# Designing a minibinder for a DUF5675 domain

A tryptophan on a strand is the landmark of this site on a DUF5675 domain-containing protein from Bacteroidales. Nonpolar side chains lie near it, along with a helix carrying both positive and negative charges.

Target sequence: MELTLNRIVKDKAYTLGKLLVDGEEFCHTLEPRWRSPEARKVPGRTAIPAGRYPVVITLSPKFKQWLPLLLHVPNFEGIRIHAGNTVKDTKGCILVGENTEKGVLSDSRLWVDRLKQRIVDAKERGEGVWITVDN

Starting binder, a helical design of 83 residues: QKLNLAKIFQRLWQILKNGVSAKILRKAYRYLRKSGMSKRVAKKIVKNLKELLKNAKERRKLFKGGKKRGAALFKDMYEEAQQ

Predicted complex (target, then binder):
Amino acid sequence: MELTLNRIVKDKAYTLGKLLVDGEEFCHTLEPRWRSPEARKVPGRTAIPAGRYPVVITLSPKFKQWLPLLLHVPNFEGIRIHAGNTVKDTKGCILVGENTEKGVLSDSRLWVDRLKQRIVDAKERGEGVWITVDN
Amino acid sequence: QKLNLAKIFQRLWQILKNGVSAKILRKAYRYLRKSGMSKRVAKKIVKNLKELLKNAKERRKLFKGGKKRGAALFKDMYEEAQQ
């Protein structure tokens, strides 16, 4: 199963993207401000680097839920896909939902639950799950 | 992988079906170590299991989903611990 995160708006405060599941449009994403590879990382306020990452479902102690986790993200730890409405709800994690106004996601819990179900179903079939983050 | 994760999970599943306690978690830890897992990886997996067992909703989802879901989740916990 292949996830694709296409970053479509690089605002000074946030990064809006579109998430595809196996090439089909799924939902919107929200991340911290994107910074060029040459720019200094601002801890808690920087989008993760572009790349292809394995995705696992593990228990988040913070959220007390089974949530997607990206493995091997350079210079970042604990990068998950989870619920949130604005960039204030992330320090590097990917938020998912429906983009209803600038820098805002709605129905985020619904879209997390839908994505988790897709990932769990793929893993139960014995498939790996990968996300490609594209600038 | 060097470890037979499917076989390890089958035994771990039987251990965890017997309930939730510190004794069960110690039994799970000892089994993971006996199966060839490093101290570091076994500790991380048991920590995740402990947090899972504290959350009644997530515990019910795990056992309701059956061995197939349990095996997939165990493999994912192992991959996280390997990181």

All structures and effects on binding described here are computed predictions, not laboratory measurements.

At the start, binder residues L52, E58, L73 and M77 surround that tryptophan, the target's W66. The binder's helix 5 also forms salt bridges: R69 with target E124, D76 with target K123, and E80 with target R80. Each variant is built from, and compared with, the best design so far, called the incumbent. Residues belong to the binder unless marked as the target's.

## 1. E51Q and E80V

Problem: What happens when E51Q in helix 3 and E80V in helix 5 remove two negative charges?

Solution: The variant is expected to be a much weaker binder. Q51 sits closer to target L59. V80 still touches target T58 and L69, but lacks glutamate's hydrogen bond to T58 and salt bridge to target R80. Those losses are the likely cost, though neither mutation is tested alone.

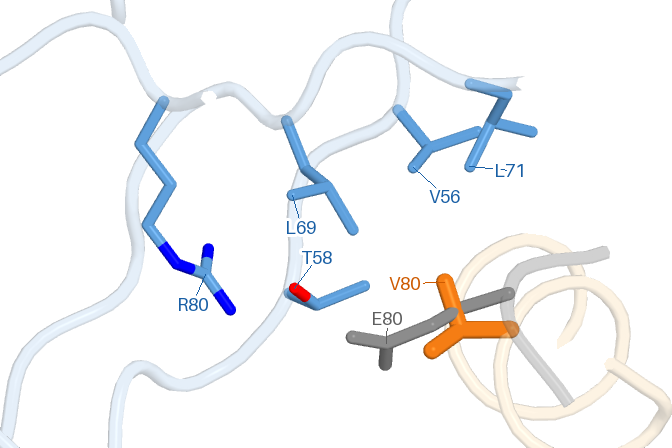
E80V near target T58, L69 and R80, with the old side chain gray, the new one orange and target residues blue. The close-ups each come from a single predicted structure, whose polar contacts are dashed; some don't hold up in repeat predictions, and the text doesn't count them.

## 2. L73E, M77P and E79K

Problem: How does helix 5 respond to L73E, M77P and E79K?

Solution: Together they are predicted to impair binding severely, and the binder cannot be placed reliably. L73 and M77 previously lay against target W66, while E79 was peripheral. A charge beside the aromatic ring and a helix-breaking proline are both plausible causes.

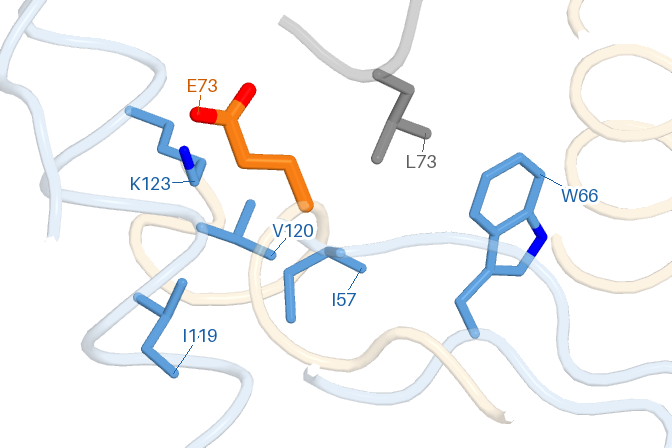
L73E, overlaid on the earlier design's pose, near target I57, W66 and V120.

## 3. E58W and E79I

Problem: What comes of adding hydrophobic side chains with E58W in helix 4 and E79I in helix 5?

Solution: Predicted binding is about unchanged, so the incumbent stays. W58 touches target W66, as glutamate did, and I79 firms up a faint contact with target V56. Extra nonpolar surface brings no evident net reward.

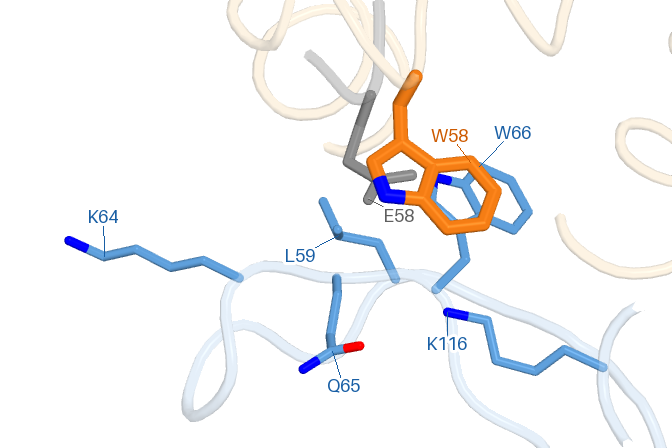
E58W beside target K64, Q65 and W66.

## 4. L52I, K68R and M77K

Problem: How do L52I in helix 3, and K68R and M77K in helix 5, affect the complex?

Solution: They are predicted to destabilize it greatly. I52 keeps target W66 and adds target L59, but R68 nearly loses target E124, and K77 leaves W66 for target T58. Uncovering the tryptophan while placing a charge nearby may contribute.

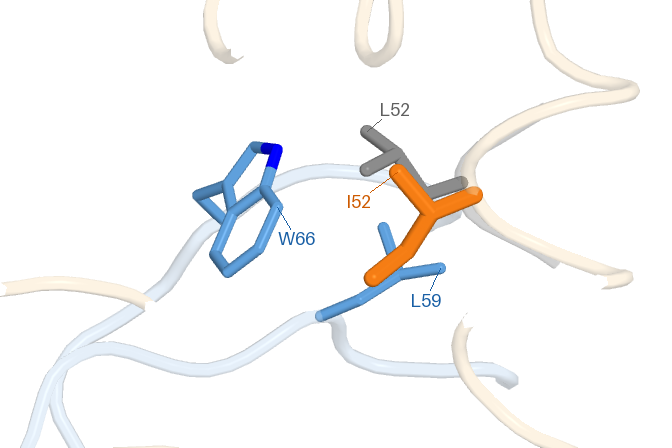
L52I beside target L59 and W66.

## 5. K68A, D76E and E79K

Problem: What follows when K68A, D76E and E79K rearrange the charges on helix 5?

Solution: The set is expected to hurt badly. E76 preserves aspartate's salt bridge to target K123 and hydrogen bond to the target I57 backbone. However, A68 loses target E124, A72 loses K123, and K79 brings a like charge near K123. Repulsion and lost packing could both matter.

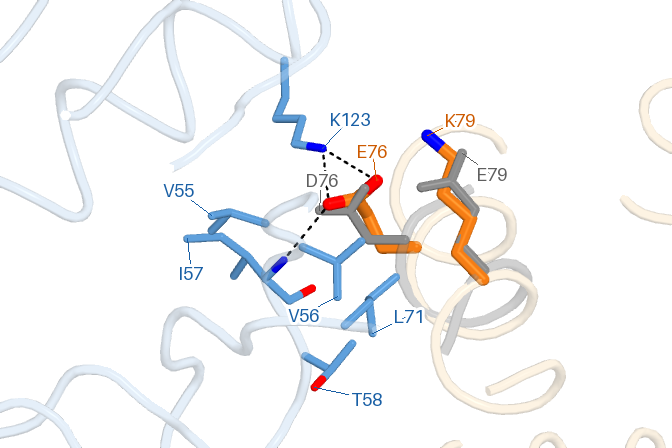
D76E and E79K near target V56, I57 and K123.

## 6. N48T and M77F

Problem: What is the effect of N48T in helix 3 with M77F in helix 5?

Solution: A weaker binder is expected. T48 only grazes target L59, as asparagine did, while F77 keeps target W66 and adds target T58. K61 now approaches target K116, a possible repulsion, but the contacts offer no clear explanation.

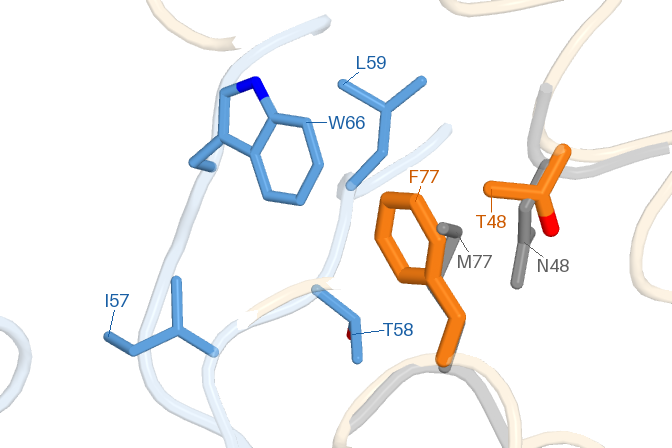
M77F and N48T near target T58, L59 and W66.

## 7. E51F and M77Q

Problem: How does the binder fare with E51F in helix 3 and M77Q in helix 5?

Solution: The pair is predicted to improve binding and becomes the incumbent. F51 rests against target L59, which glutamate hardly reached. Q77 retains target W66, adds target T58 and hydrogen-bonds to the target I57 backbone, something methionine's side chain is ill suited to do. R69 also gains a salt bridge to target D121. Either mutation could be responsible.

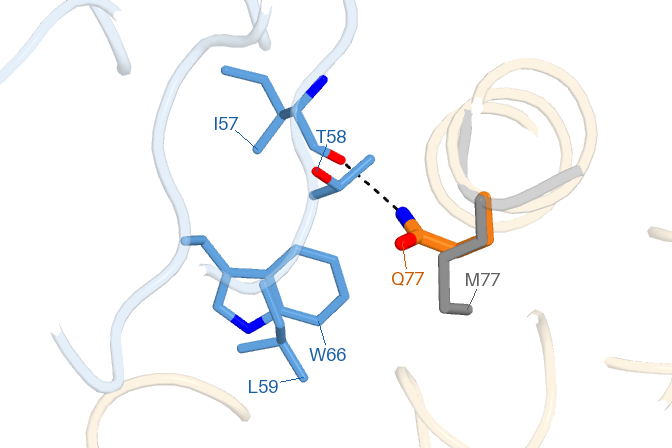
M77Q beside target I57, T58 and W66.

## 8. L52A

Problem: What does shortening a helix 3 side chain with L52A do?

Solution: It is predicted to destabilize the complex. A52 still touches target W66 and also meets target L59, but Q77 loses its hydrogen bond to target I57. A methyl group probably fills this nonpolar space less well than leucine.

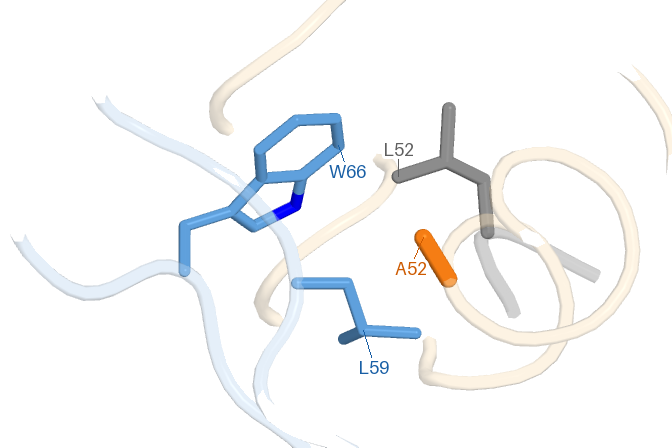
L52A beside target L59 and W66.

## 9. A72D

Problem: How does the interface take a new charge on helix 5, A72D?

Solution: This mutation is expected to hurt greatly. Alanine fits against target K123, whereas aspartate only brushes K123 and target E124, and R69 loses its bridge to target D121. With no salt bridge of its own, the carboxylate may be left uncompensated near acidic E124.

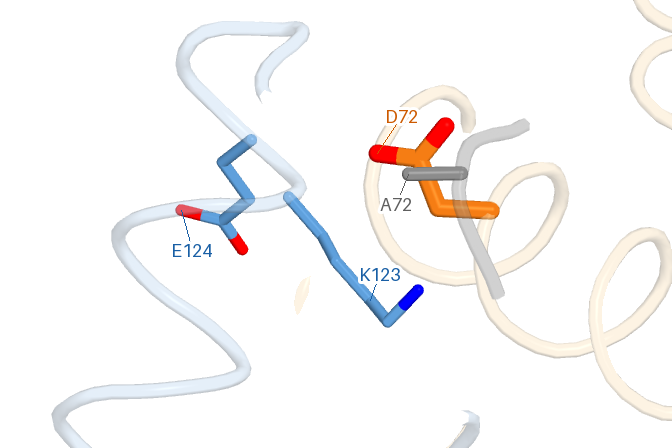
A72D beside target K123 and E124.

## 10. F51I

Problem: What happens when F51I trades a ring for a branched chain in helix 3?

Solution: The variant is expected to be a stronger binder and takes over as incumbent. I51 keeps target L59 and reaches target P61 and K64. L52 shifts from target W66 to L59, and N48 hydrogen-bonds to the L59 backbone, although Q77 loses its bond to target I57. Isoleucine seems to let helix 3 settle more snugly.

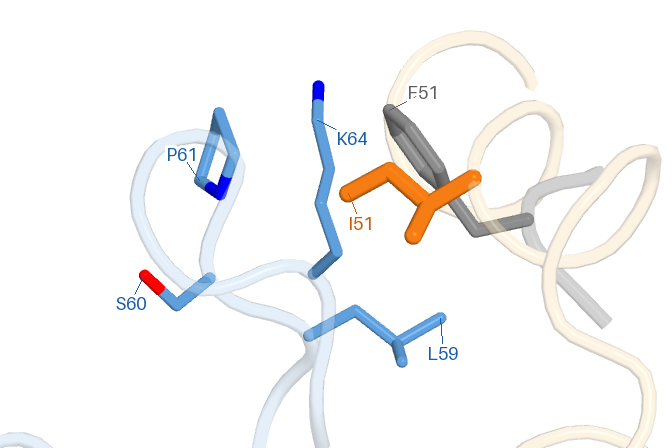
F51I beside target L59, P61 and K64.

## 11. N48R, A56P and K61E

Problem: What results from N48R in helix 3 with A56P and K61E in helix 4?

Solution: The trio is predicted to stabilize the complex, and all three mutations enter the incumbent. R48 keeps the hydrogen bond to target L59 and touches target P61, despite nearing the positive target R80. E61 stays against target W66 and removes lysine's like-charge pairing with target K116. P56, like alanine, makes no lasting contact. R69 loses its salt bridges. Relieved repulsion may contribute, but no mutation is isolated.

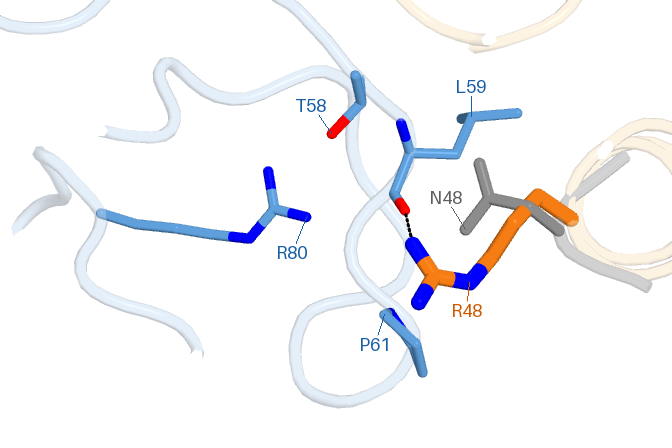
N48R near target L59, P61 and R80.

## 12. L49V and A72M

Problem: How do L49V in helix 3 and A72M in helix 5 change matters?

Solution: A large impairment of binding is predicted. V49 gives up a marginal contact with target L59, and M72 still touches target K123. Meanwhile, E58 loses its backbone hydrogen bonding with target W66, and E61 leaves that residue. Methionine's bulk may shift the binder, though L49V could share the blame.

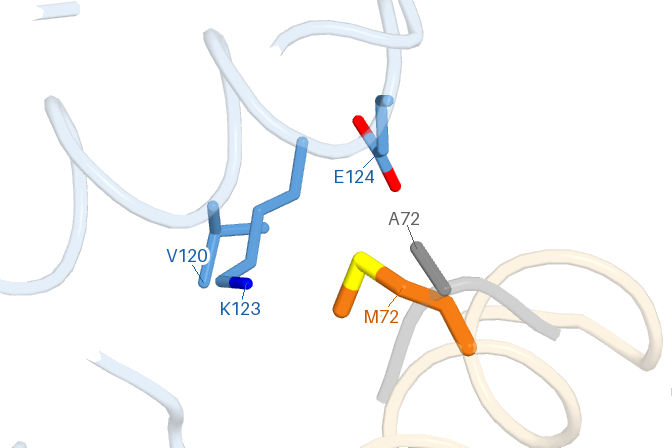
A72M near target V120, K123 and E124.

## 13. L52G

Problem: What is the effect of removing a helix 3 side chain with L52G?

Solution: The mutation is expected to hurt. Leucine lay against target L59, but glycine scarcely reaches it, and I51 loses L59 too. As with alanine, missing nonpolar bulk is a likely cause, and glycine may also loosen the helix.

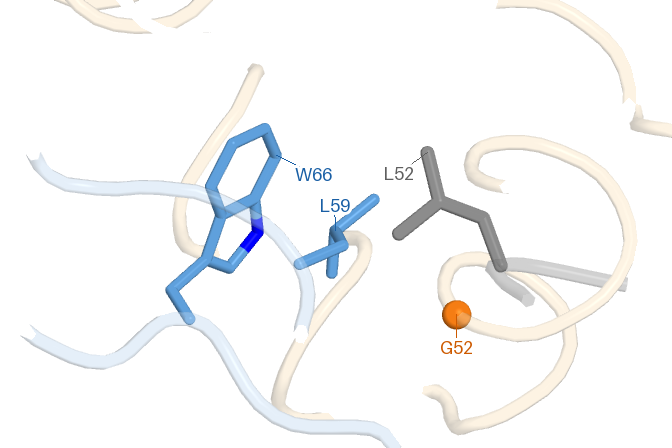
L52G near target L59 and W66.

## 14. R69T and D76L

Problem: What happens when helix 5 loses opposite charges through R69T and D76L?

Solution: The variant is expected to be a far weaker binder, with no trustworthy placement on the target. R69 previously touched target V120 and E124, while D76 bonded to target I57 and K123. Leucine's side chain can make neither polar interaction, although this pair cannot separate the two losses.

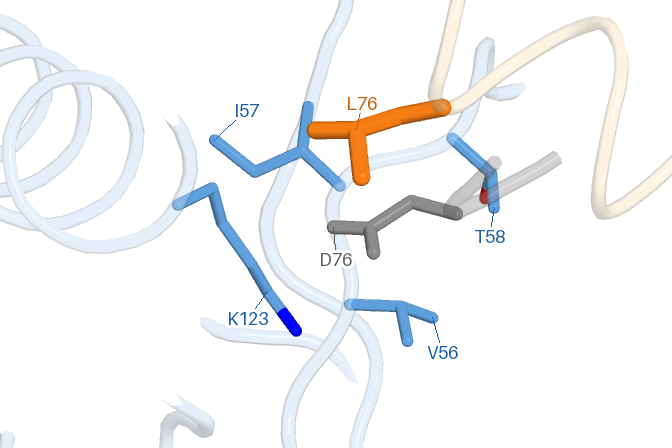
D76L near target V56, I57 and K123.

## 15. L62F

Problem: How does an aromatic ring, introduced by L62F, suit helix 4?

Solution: It is predicted to destabilize the complex sharply. Leucine touches target W66, but phenylalanine finds no lasting partner. E61 also loses W66, and E58 loses a backbone hydrogen bond to it. The rigid ring probably fits poorly and displaces its neighbours.

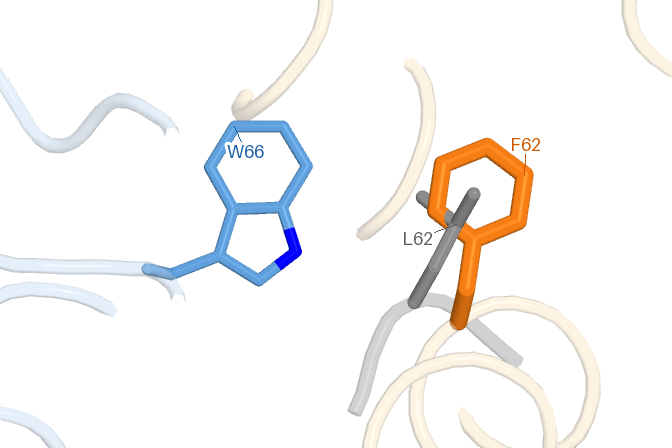
L62F near target W66.

## 16. D76I

Problem: What does D76I do on its own in helix 5?

Solution: Binding is predicted to be severely impaired, and the binder's position becomes uncertain. Isoleucine cannot reproduce aspartate's hydrogen bond to the target I57 backbone or its salt bridge to target K123. This single mutation suggests that the carboxylate anchors the helix.

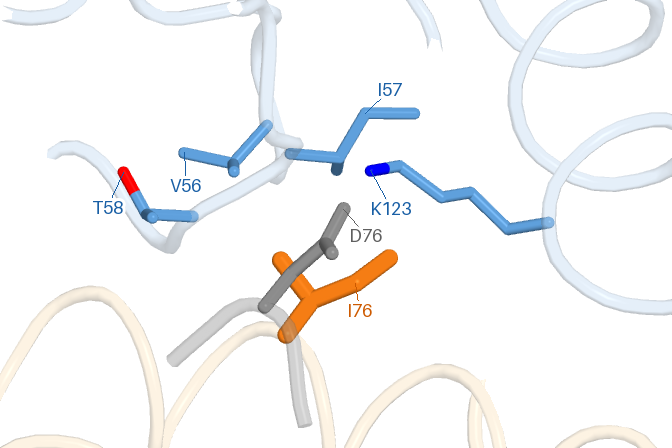
D76I near target V56, I57 and K123.

## 17. K68I and D76H

Problem: How does helix 5 fare with K68I and D76H?

Solution: The pair is expected to hurt greatly. H76 still touches target V56 and K123 but makes neither of aspartate's polar bonds. I68 loses target E124, and A72 loses K123. Merely occupying position 76 appears insufficient, though K68I may add to the cost.

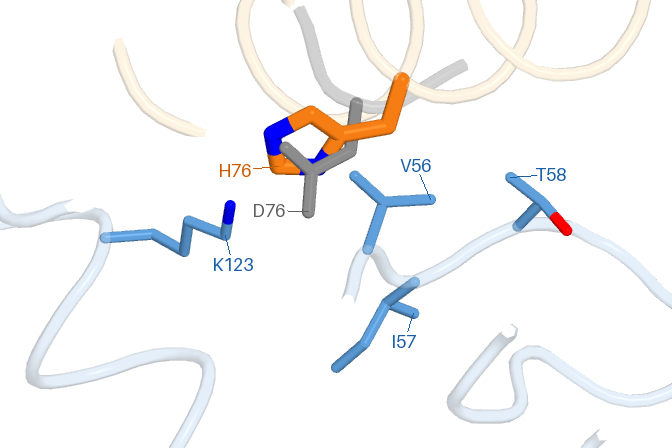
D76H near target V56, I57 and K123.

## 18. E79Y

Problem: What does E79Y bring to the far end of helix 5?

Solution: No appreciable change in binding is predicted, and the incumbent remains. Tyrosine leans on target V56, which glutamate only skims. As with the earlier isoleucine, added contact at this edge seems to count for little.

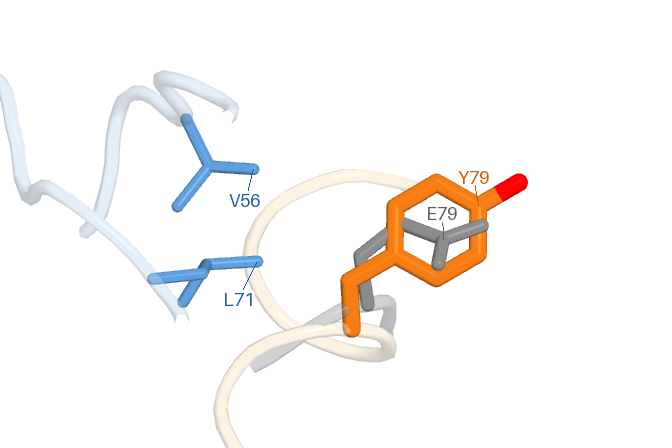
E79Y near target V56 and L71.

## 19. R48E, N55D and L73I

Problem: What follows from R48E in helix 3, N55D in the next loop and L73I in helix 5?

Solution: A much weaker binder is expected. E48 touches target L59 but loses arginine's hydrogen bond to it and the contact with target P61. D55 remains marginal near target K64. I73 keeps target W66 but loses target I57, and E61 leaves W66. These losses apparently outweigh R69's restored salt bridges and the removal of a like charge near target R80.

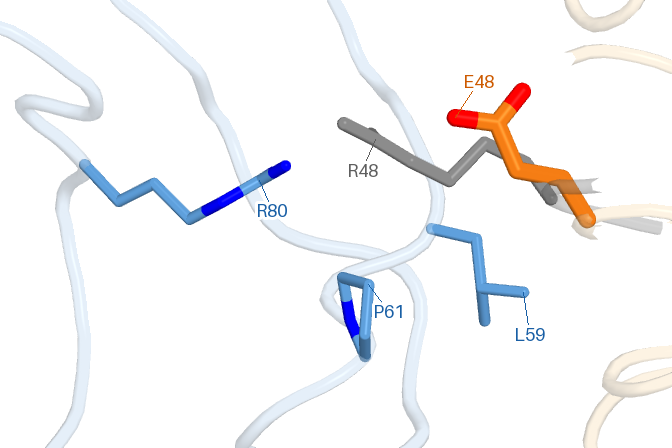
R48E near target L59, P61 and R80.

## The best design

Variant 11 is the best overall, and is expected to be a much stronger binder than the start. It carries N48R, E51I, A56P, K61E and M77Q, and its interface is predicted with confidence.

Final sequence: QKLNLAKIFQRLWQILKNGVSAKILRKAYRYLRKSGMSKRVAKKIVKRLKILLKNPKERRELFKGGKKRGAALFKDQYEEAQQ

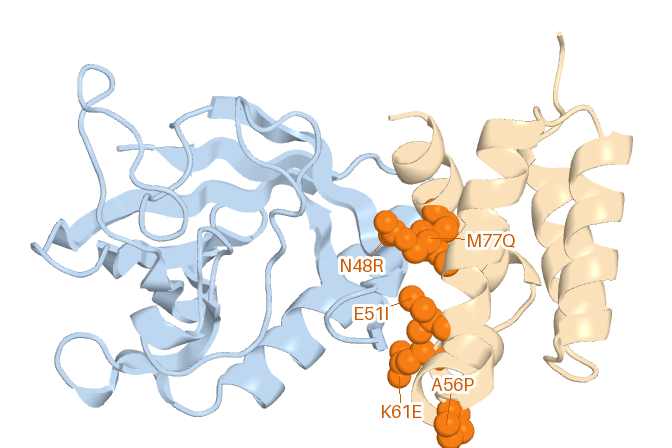
The whole final complex, with the target pale blue, the binder pale orange and side chains that differ from the start as orange spheres.

## What this target wants

The predictions favor an aspartate at 76, bonded to the target I57 backbone and K123. They also support keeping E80 against target T58 and R80, although that evidence comes from a paired mutation. Position 72 appears to need a small, neutral side chain, with K68 and R69 reaching target E124 nearby.

Around target L59 and W66, the predictions favor aliphatic side chains: isoleucine at 51 and leucine at 52 and 62, with L73 retained. E58 supplies backbone hydrogen bonding to W66. R48 and Q77, both bonded to the target L59 backbone in the final design, and E61 belong to favorable combinations, but their separate contributions are unknown.

The changes predicted to be worth avoiding are a nonpolar residue at 76, aspartate at 72, phenylalanine at 62 and a shrunken side chain at 52. Position 79 tolerates hydrophobic residues without gain, while lysine there appears only in variants expected to bind far more weakly.